# Recognition of a Haloferax HIT hydrolase by a helical minibinder

The site on this histidine triad (HIT) hydrolase from Haloferax posed a mixed chemical problem: a binder had to cover nonpolar side chains while accommodating the charges and exposed loop backbone around them. None of the binders described here was made or assayed, and all structures and outcomes are computed predictions.

Target sequence: MSDCIFCAIAAKDVHGRIVHETEHSLAFLDVNPLAPGHTLVVPKDHYARLDDLPEEISADLWRTVDELVPRVEDGVDADATNVGVNNGPAAGQEVEHVHVHIVPRFEGDGGSPIHAVGGTRPDLSDEEMDDIEAAISN

Starting binder, 88 residues: SRRAGRFTPEEERRLRRHRTTFFQLLYSLKRAESEEEAERHLEVLARMHSSPEQQRLFLKFAEFQRRQGKISEELYRRIERFIDRLQQ

Modelled complex:
Amino acid sequence: MSDCIFCAIAAKDVHGRIVHETEHSLAFLDVNPLAPGHTLVVPKDHYARLDDLPEEISADLWRTVDELVPRVEDGVDADATNVGVNNGPAAGQEVEHVHVHIVPRFEGDGGSPIHAVGGTRPDLSDEEMDDIEAAISN
Amino acid sequence: SRRAGRFTPEEERRLRRHRTTFFQLLYSLKRAESEEEAERHLEVLARMHSSPEQQRLFLKFAEFQRRQGKISEELYRRIERFIDRLQQ
Repeated sequence: MSDCIFCAIAAKDVHGRIVHETEHSLAFLDVNPLAPGHTLVVPKDHYARLDDLPEEISADLWRTVDELVPRVEDGVDADATNVGVNNGPAAGQEVEHVHVHIVPRFEGDGGSPIHAVGGTRPDLSDEEMDDIEAAISN
Repeated sequence: SRRAGRFTPEEERRLRRHRTTFFQLLYSLKRAESEEEAERHLEVLARMHSSPEQQRLFLKFAEFQRRQGKISEELYRRIERFIDRLQQ
């Protein structure tokens, strides 16, 4: 909470390169960017995981992301973007405060697509797939 | 010293976990427009990294950034003096 850098940016206790702010969300540049225009979108209040977000906060967050994607692309003349969240330590979450990455992509930039974030691909049987489908479906 | 400019494997692991916070704090310190504002930002650092070990890691990170030309000698010395005060 008070020891979270994103909370400190939202409270204006430290500087951020803020590019957008709503009632519930804040967007600012990553100062160690993966690409020019790499932007983080965060809820102003502290929530560690996506499933911790109240409905109103989540709706504001994702609407803000949707609005910012074209602005980020246009602002840096990007050819595309990746949008993603490291949700939990196993996915590489460094700061335990929800942050959506908007990462600009450029033709020939040598980067990887989003589907490359996984490890070894599983070899799942039809039965295993059926079980997983049932488990995720209400 | 040469060792002060390099990170041990454990320090590198810890740095990776704190990279975002450390870069943001340095950026905030670079933007500070007054000594009072810089002091407030350094107090945020102290709250987030209260252990002497974490404070020394941030100082070592700042020294590395200074050697890379990313921050000024003056900013590095300000950080150093602040951390010295915290550990007295």

The target presented nonpolar Ile5, Phe6, Ile9, Val14 and Val31 alongside Asp3, Asp13, His15, Arg17 and Glu94, and the binder met them with two helices. Each mutant was built on, and compared with, the best design so far, called the incumbent.

(1) T20N replaced a threonine in binder helix 1 that lay against target Phe6 and Val95 and hydrogen-bonded to Glu94. Predicted binding was reduced, and the starting design was kept. The mutant could not be placed reliably on the target. Threonine probably suited this spot by offering both a methyl group and a hydroxyl, whereas asparagine is more uniformly polar.

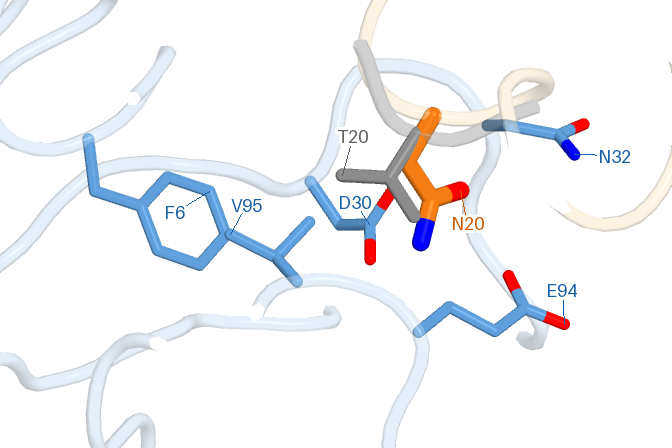
T20N near target Phe6, Glu94 and Val95, with the old side chain in gray, the new one in orange and target residues in blue. Only one of the repeated predictions is pictured each time, with dashes for its possible hydrogen bonds; the text follows the consensus of the predictions, so the two can differ.

(2) Gln24, in binder helix 1, touched target Ile5, Ile9 and Val31. Its substitution, Q24M, was predicted to be neutral and was not retained. Methionine kept those neighbours and also reached target Phe6 and Phe28, so wider nonpolar contact alone brought no evident benefit.

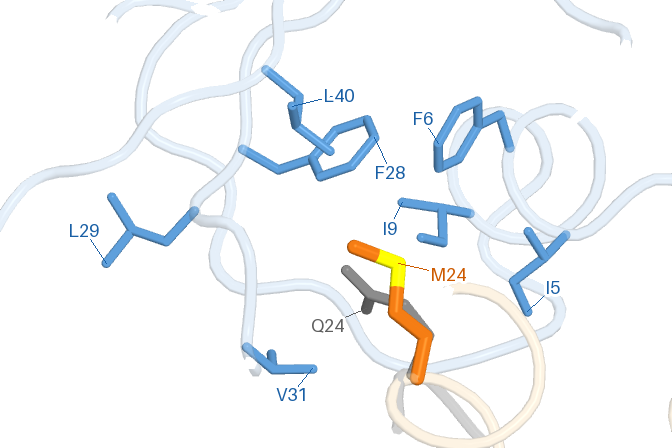
Q24M among target Ile5, Phe6, Ile9, Phe28 and Val31.

(3) T21S in helix 1 and M48I in helix 2 altered two binder residues that both touched target Ile5, the methionine also reaching Asp3 and Cys4. The mutant ranked higher and became the incumbent. Binder Ser21 still met target Ile5, Ile48 covered target Cys4 and Ile5, and binder Arg47 gained a salt bridge to target Asp13. More compact side chains may have let the helices settle better, although neither substitution could be credited separately.

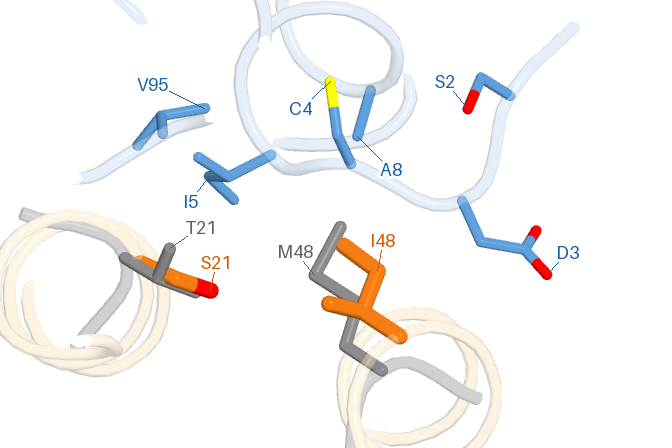
T21S and M48I beside target Asp3, Cys4 and Ile5.

(4) R19H removed a helix 1 arginine that formed a salt bridge with target Glu94. Predicted binding was unchanged, and the incumbent stayed. Histidine hydrogen-bonded to the same glutamate, perhaps an adequate replacement. Elsewhere, binder Gln24 gained a hydrogen bond to the backbone of target Leu29, while binder Tyr27 lost one to target Arg17.

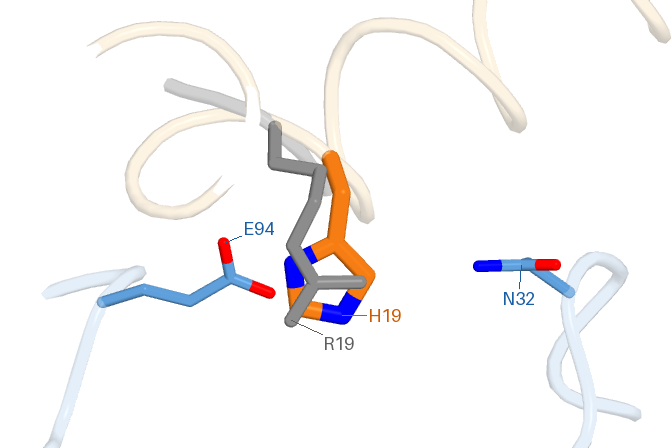
R19H near target Asn32 and Glu94.

(5) R19K changed the same partner of target Glu94, while V44L enlarged a helix 2 valine resting on target Asp13 and Val14. The pair underperformed in silico and was dropped. Both new side chains only grazed the target. Hydrogen bonds from binder Ser28 and His41 to the target backbone disappeared, as did the salt bridge from binder Arg47 to target Asp13, suggesting a shifted fit along that loop.

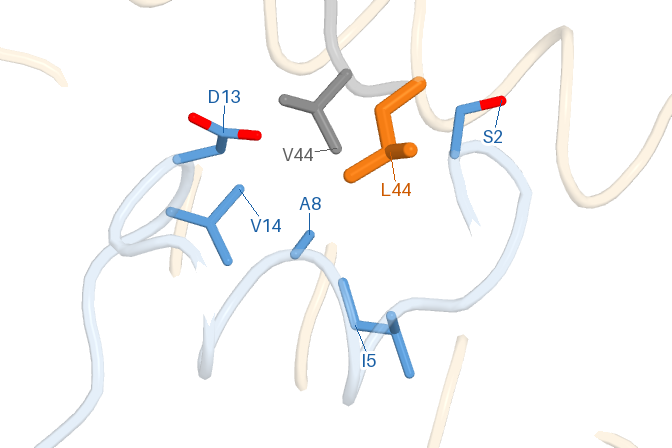
V44L with target Ile5, Ala8, Asp13 and Val14.

(6) R31E reversed the charge of a helix 1 arginine that touched and hydrogen-bonded to target His15, close to target Arg17. The substitution was predicted to boost binding and was carried forward. Glutamate stayed against His15 without the hydrogen bond. Relief of repulsion between the two arginines was the likely benefit, since no new salt bridge appeared.

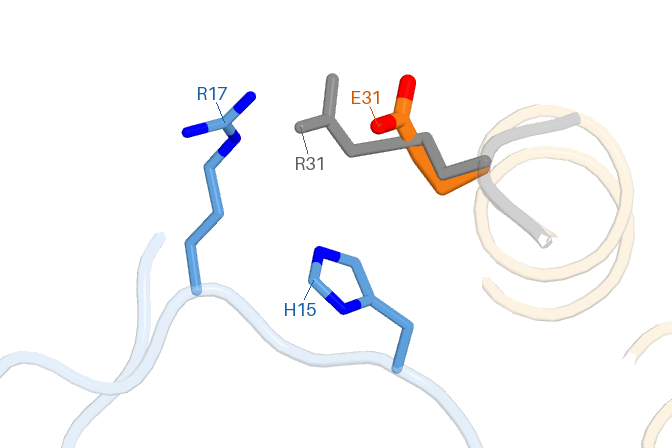
R31E beside target His15 and Arg17.

(7) R16K and S21Y were combined in binder helix 1, where Arg16 brushed target Glu94 and Ser21 lay on target Ile5. The mutant ranked far lower and was discarded. Lysine made no lasting contact, while tyrosine touched target Ile5 and Val95. An aromatic ring may have crowded a position suited to small residues, though this mutant alone could not separate the two changes.

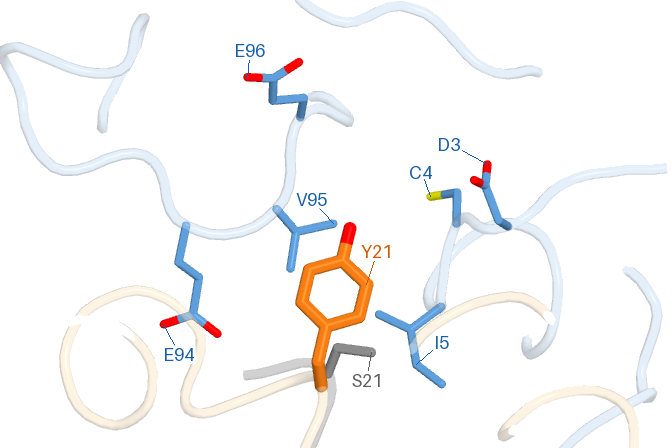
S21Y near target Cys4, Ile5, Glu94 and Val95.

(8) V44R and R47L moved a positive charge along binder helix 2. Val44 had contacted target Asp13 and Val14, and Arg47 had formed salt bridges with target Asp3 and Asp13. Predicted binding was greatly reduced, leaving the incumbent in place. No dependable model of the complex emerged. Forcing a long, charged residue into the valine's space and removing the salt bridges were both plausible costs.

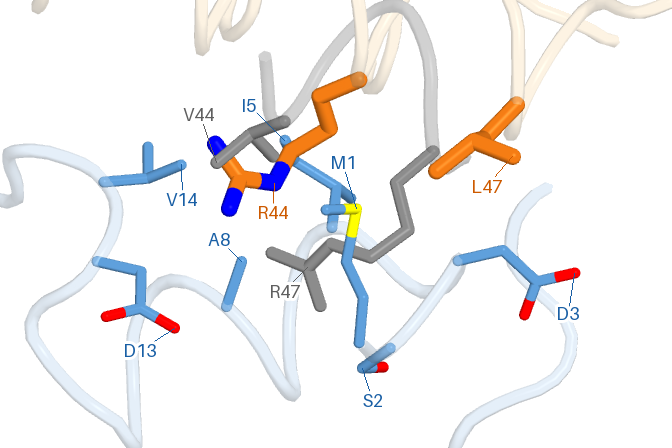
V44R and R47L with target Asp3, Asp13 and Val14.

(9) Binder Ser28, in helix 1, hydrogen-bonded to the backbone of target His15. S28D was predicted to be strongly deleterious and was rejected. Aspartate kept a bond to that backbone, but binder Thr20, Tyr27 and Glu31 lost interactions with target Glu94, Arg17 and His15, respectively. A larger, charged group was probably costly to bury here and disturbed the seating of the helix.

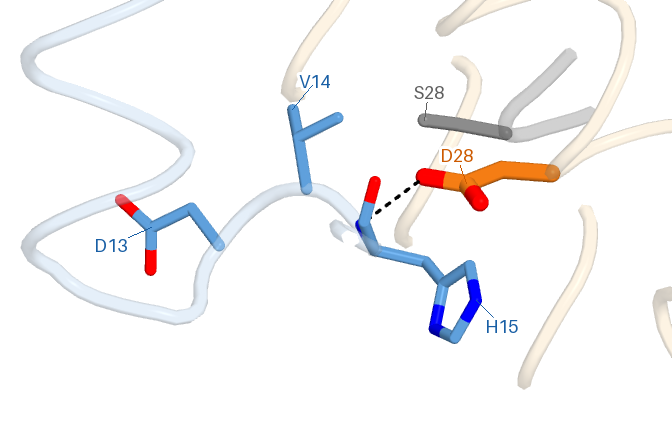
S28D against target Asp13, Val14 and His15.

(10) F23L exchanged a helix 1 aromatic ring, which leaned on target Asn32, for an aliphatic side chain. The mutant ranked about level with the incumbent and was not adopted. Leucine touched target Val31 and Asn32, while binder Gln24 lost its contact with Val31. Aromaticity appeared dispensable at this position.

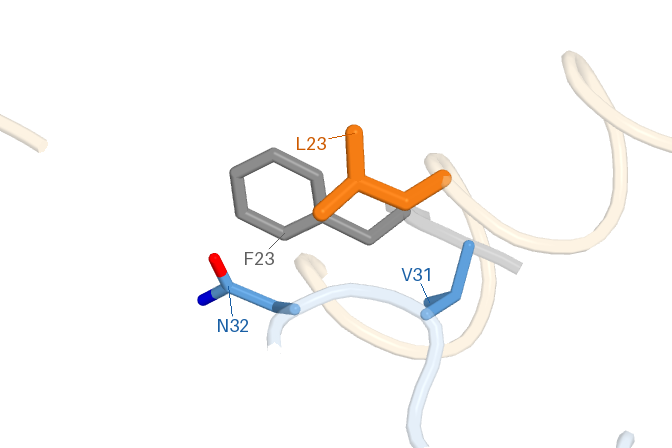
F23L beside target Val31 and Asn32.

(11) H41W enlarged a helix 2 histidine that contacted target Val14 and hydrogen-bonded to the backbone of Asp13. It was predicted to diminish binding, so histidine remained. Tryptophan lay against target Val14 and His15 without the hydrogen bond. The bulky indole may have fitted this loop too poorly to repay that loss.

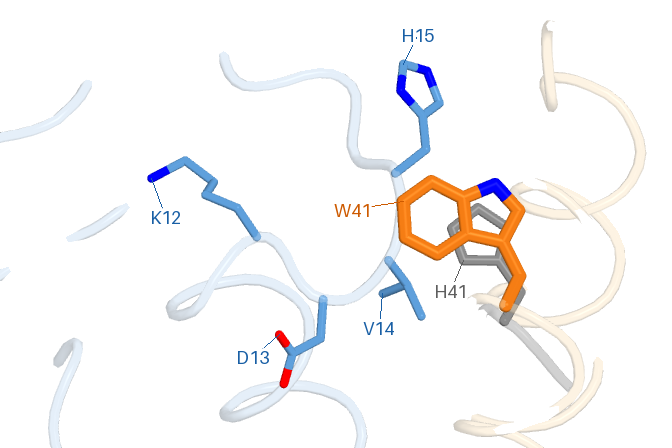
H41W near target Asp13, Val14 and His15.

(12) H41R and V44Y replaced two helix 2 residues that each engaged target Asp13 and Val14. This mutant underperformed by a wide margin in silico and was set aside. Its position on the target was too uncertain to define contacts. Two large side chains facing the same short stretch of loop may have prevented close approach.

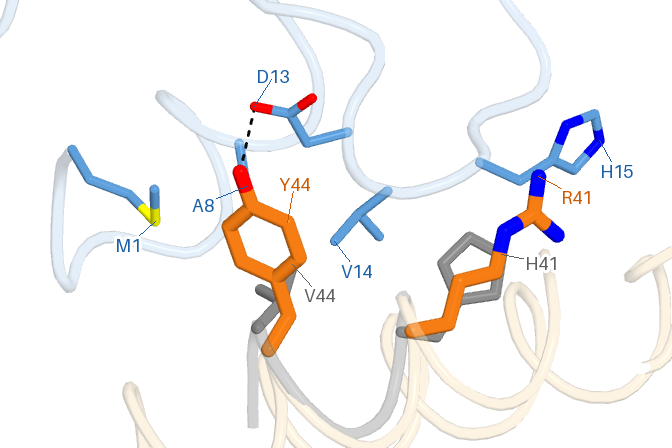
H41R and V44Y with target Ala8, Asp13, Val14 and His15.

(13) R16K was next applied alone to the helix 1 arginine that grazed target Glu94. Predicted binding was unchanged, and arginine was kept. Lysine made the same marginal contact. By inference, the large loss in mutant 7 came mainly from S21Y.

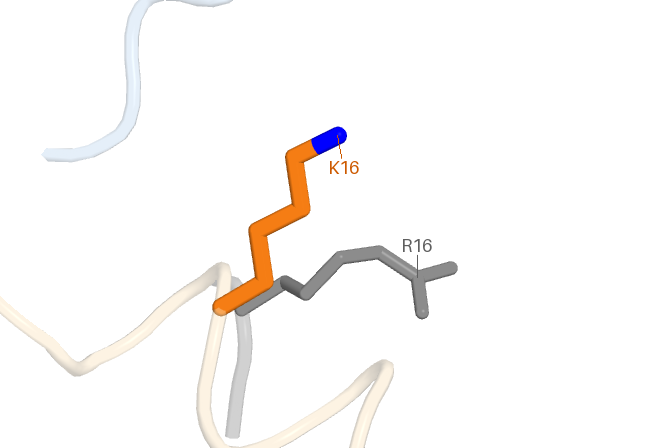
R16K, with no target residue near enough to be drawn.

(14) R17D reversed the charge of the binder's own Arg17, a helix 1 residue in only slight contact with target Glu94. The substitution was predicted to be neutral and was not taken up. Aspartate was equally peripheral, presumably exposed enough for water to screen its charge.

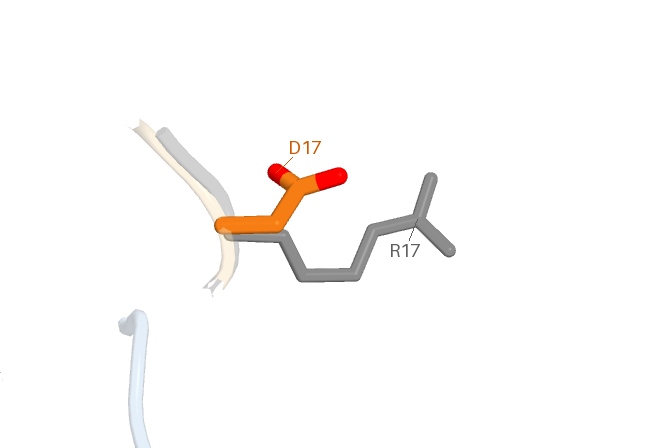
R17D on the binder, with no target residue within drawing range.

(15) R19Q and Y27Q introduced two glutamines into binder helix 1. Arg19 had paired with target Glu94, while Tyr27 had covered target His15, Arg17 and Val31 and hydrogen-bonded to that arginine. The mutant ranked about the same, and the incumbent stood. Gln19 only skimmed target Glu94 and Gln27 retained just target Val31, but binder Glu31 gained a salt bridge to target Arg17, which may have offset the losses.

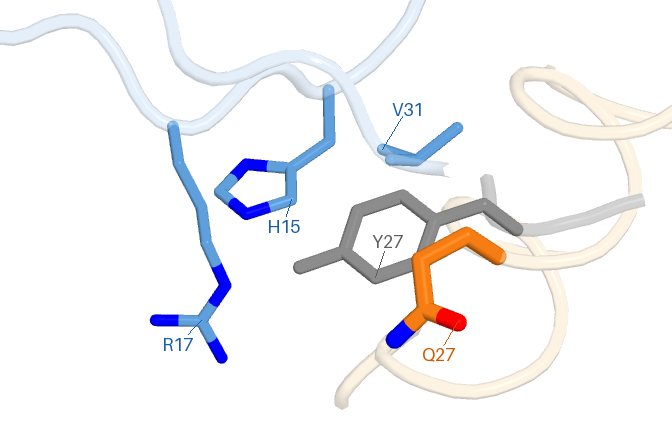
Y27Q beside target His15, Arg17 and Val31.

(16) L45M altered a helix 2 leucine that had no persistent contact with the target. Predicted binding was improved, making this mutant the incumbent. Methionine likewise had no steady partner there. Binder Gln24 switched its hydrogen bond from the backbone of target His15 to that of Leu29, and binder Tyr27 and Ser28 gained contacts with target Gly16 and Val14, respectively. Binder His41 and Val44 lost their interactions with target Asp13. The helices may have repacked, but the contacts offered no clear explanation.

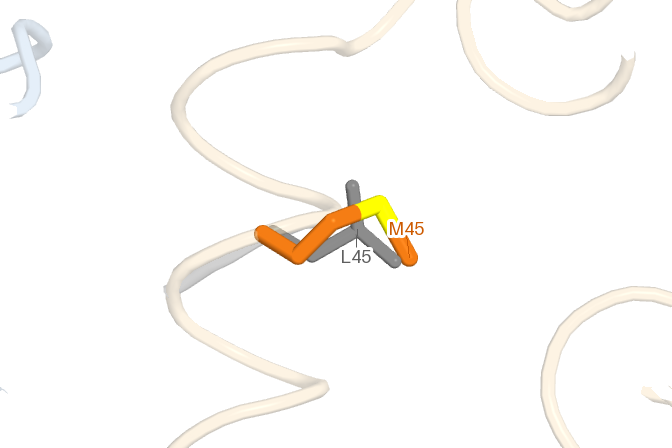
L45M, with no target residue close enough to appear.

(17) I48A truncated the helix 2 isoleucine that covered target Asp3, Cys4 and Ile5. It was predicted to diminish binding sharply and was not kept. Alanine scarcely reached Asp3, and binder Arg47 lost its salt bridge to target Asp13. New interactions with target His15 and the Asp13 backbone apparently could not replace the nonpolar cover over Cys4 and Ile5.

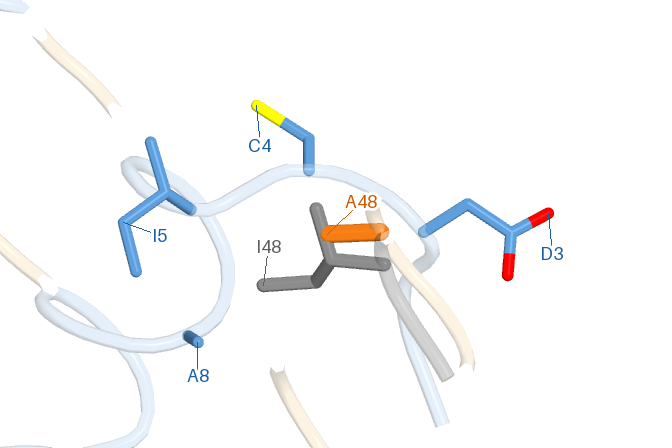
I48A near target Asp3, Cys4, Ile5 and Ala8.

(18) R19M changed a helix 1 arginine that by then only brushed target Asn32 and Glu94, and H41I changed the helix 2 histidine lying on target Val14 and His15. The mutant outperformed the incumbent in silico and replaced it. Methionine remained marginal, while isoleucine rested on Val14. Binder Glu37 gained contact with target His15, and binder Arg47 lost its salt bridge to target Asp13. With the histidine's hydrogen bond already gone, a compact nonpolar residue plausibly suited Val14 better, although neither substitution was examined alone.

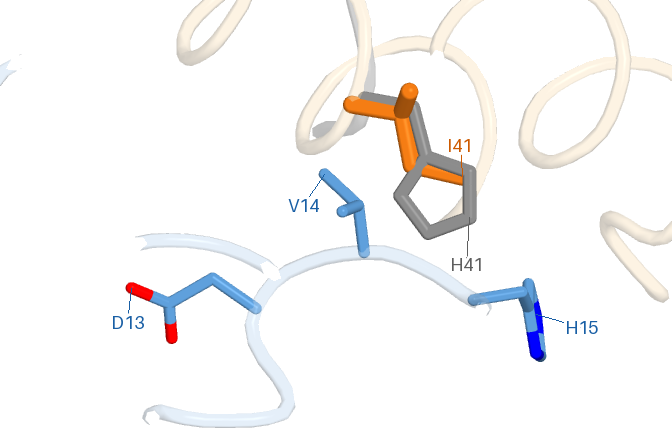
H41I against target Asp13, Val14 and His15.

(19) Y27E placed a carboxylate in helix 1 where tyrosine had spanned target His15, Gly16, Arg17 and Val31. The mutant ranked far lower and was rejected. Glutamate touched only Val31, and binder Gln24 and Glu37 lost their hydrogen bonds to target Leu29 and His15, respectively. Because glutamine had been tolerated here in an earlier background, the likely cause went beyond loss of the ring to a partly buried negative charge near binder Glu31.

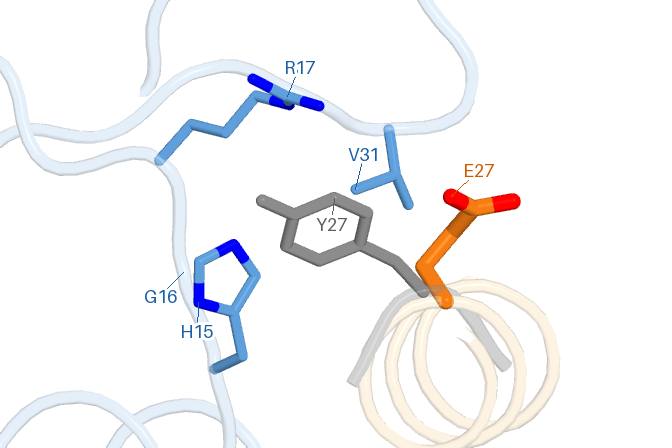
Y27E with target His15, Gly16, Arg17 and Val31.

The best design overall was mutant 18, which carried R19M, T21S, R31E, H41I, L45M and M48I. It ranked far higher than the starting design in predicted binding, and its interface was modelled with confidence.

Final sequence: SRRAGRFTPEEERRLRRHMTSFFQLLYSLKEAESEEEAERILEVMARIHSSPEQQRLFLKFAEFQRRQGKISEELYRRIERFIDRLQQ

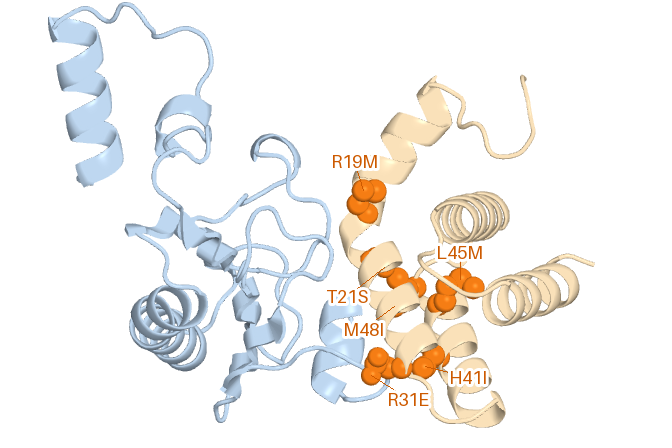
The final complex, with the target in pale blue, the binder in pale orange and side chains that differ from the start as orange spheres.

The predictions favored a closely fitted, largely nonpolar surface over target Cys4, Ile5 and Val14. On binder helix 2, this meant branched aliphatic residues of moderate size: Ile41, Val44 and Ile48. On helix 1, it meant Thr20 against target Phe6 and Val95, a small residue at 21 joining Leu25 on target Ile5, and a small, neutral hydrogen-bonding residue at 28 facing the backbone of target His15. Near target Arg17, binder Tyr27 supplied broad cover, and glutamate was preferred to arginine at 31. Binder position 23 tolerated leucine and 24 tolerated methionine, while 16, 17 and 19 appeared to need no particular side chain among those tried.

The predictions disfavored asparagine at binder position 20, acidic residues at 27 and 28, alanine at 48, and bulky aromatics at 21 and 41. Every mutant with a larger residue at 44 also ranked lower, although each carried a second substitution.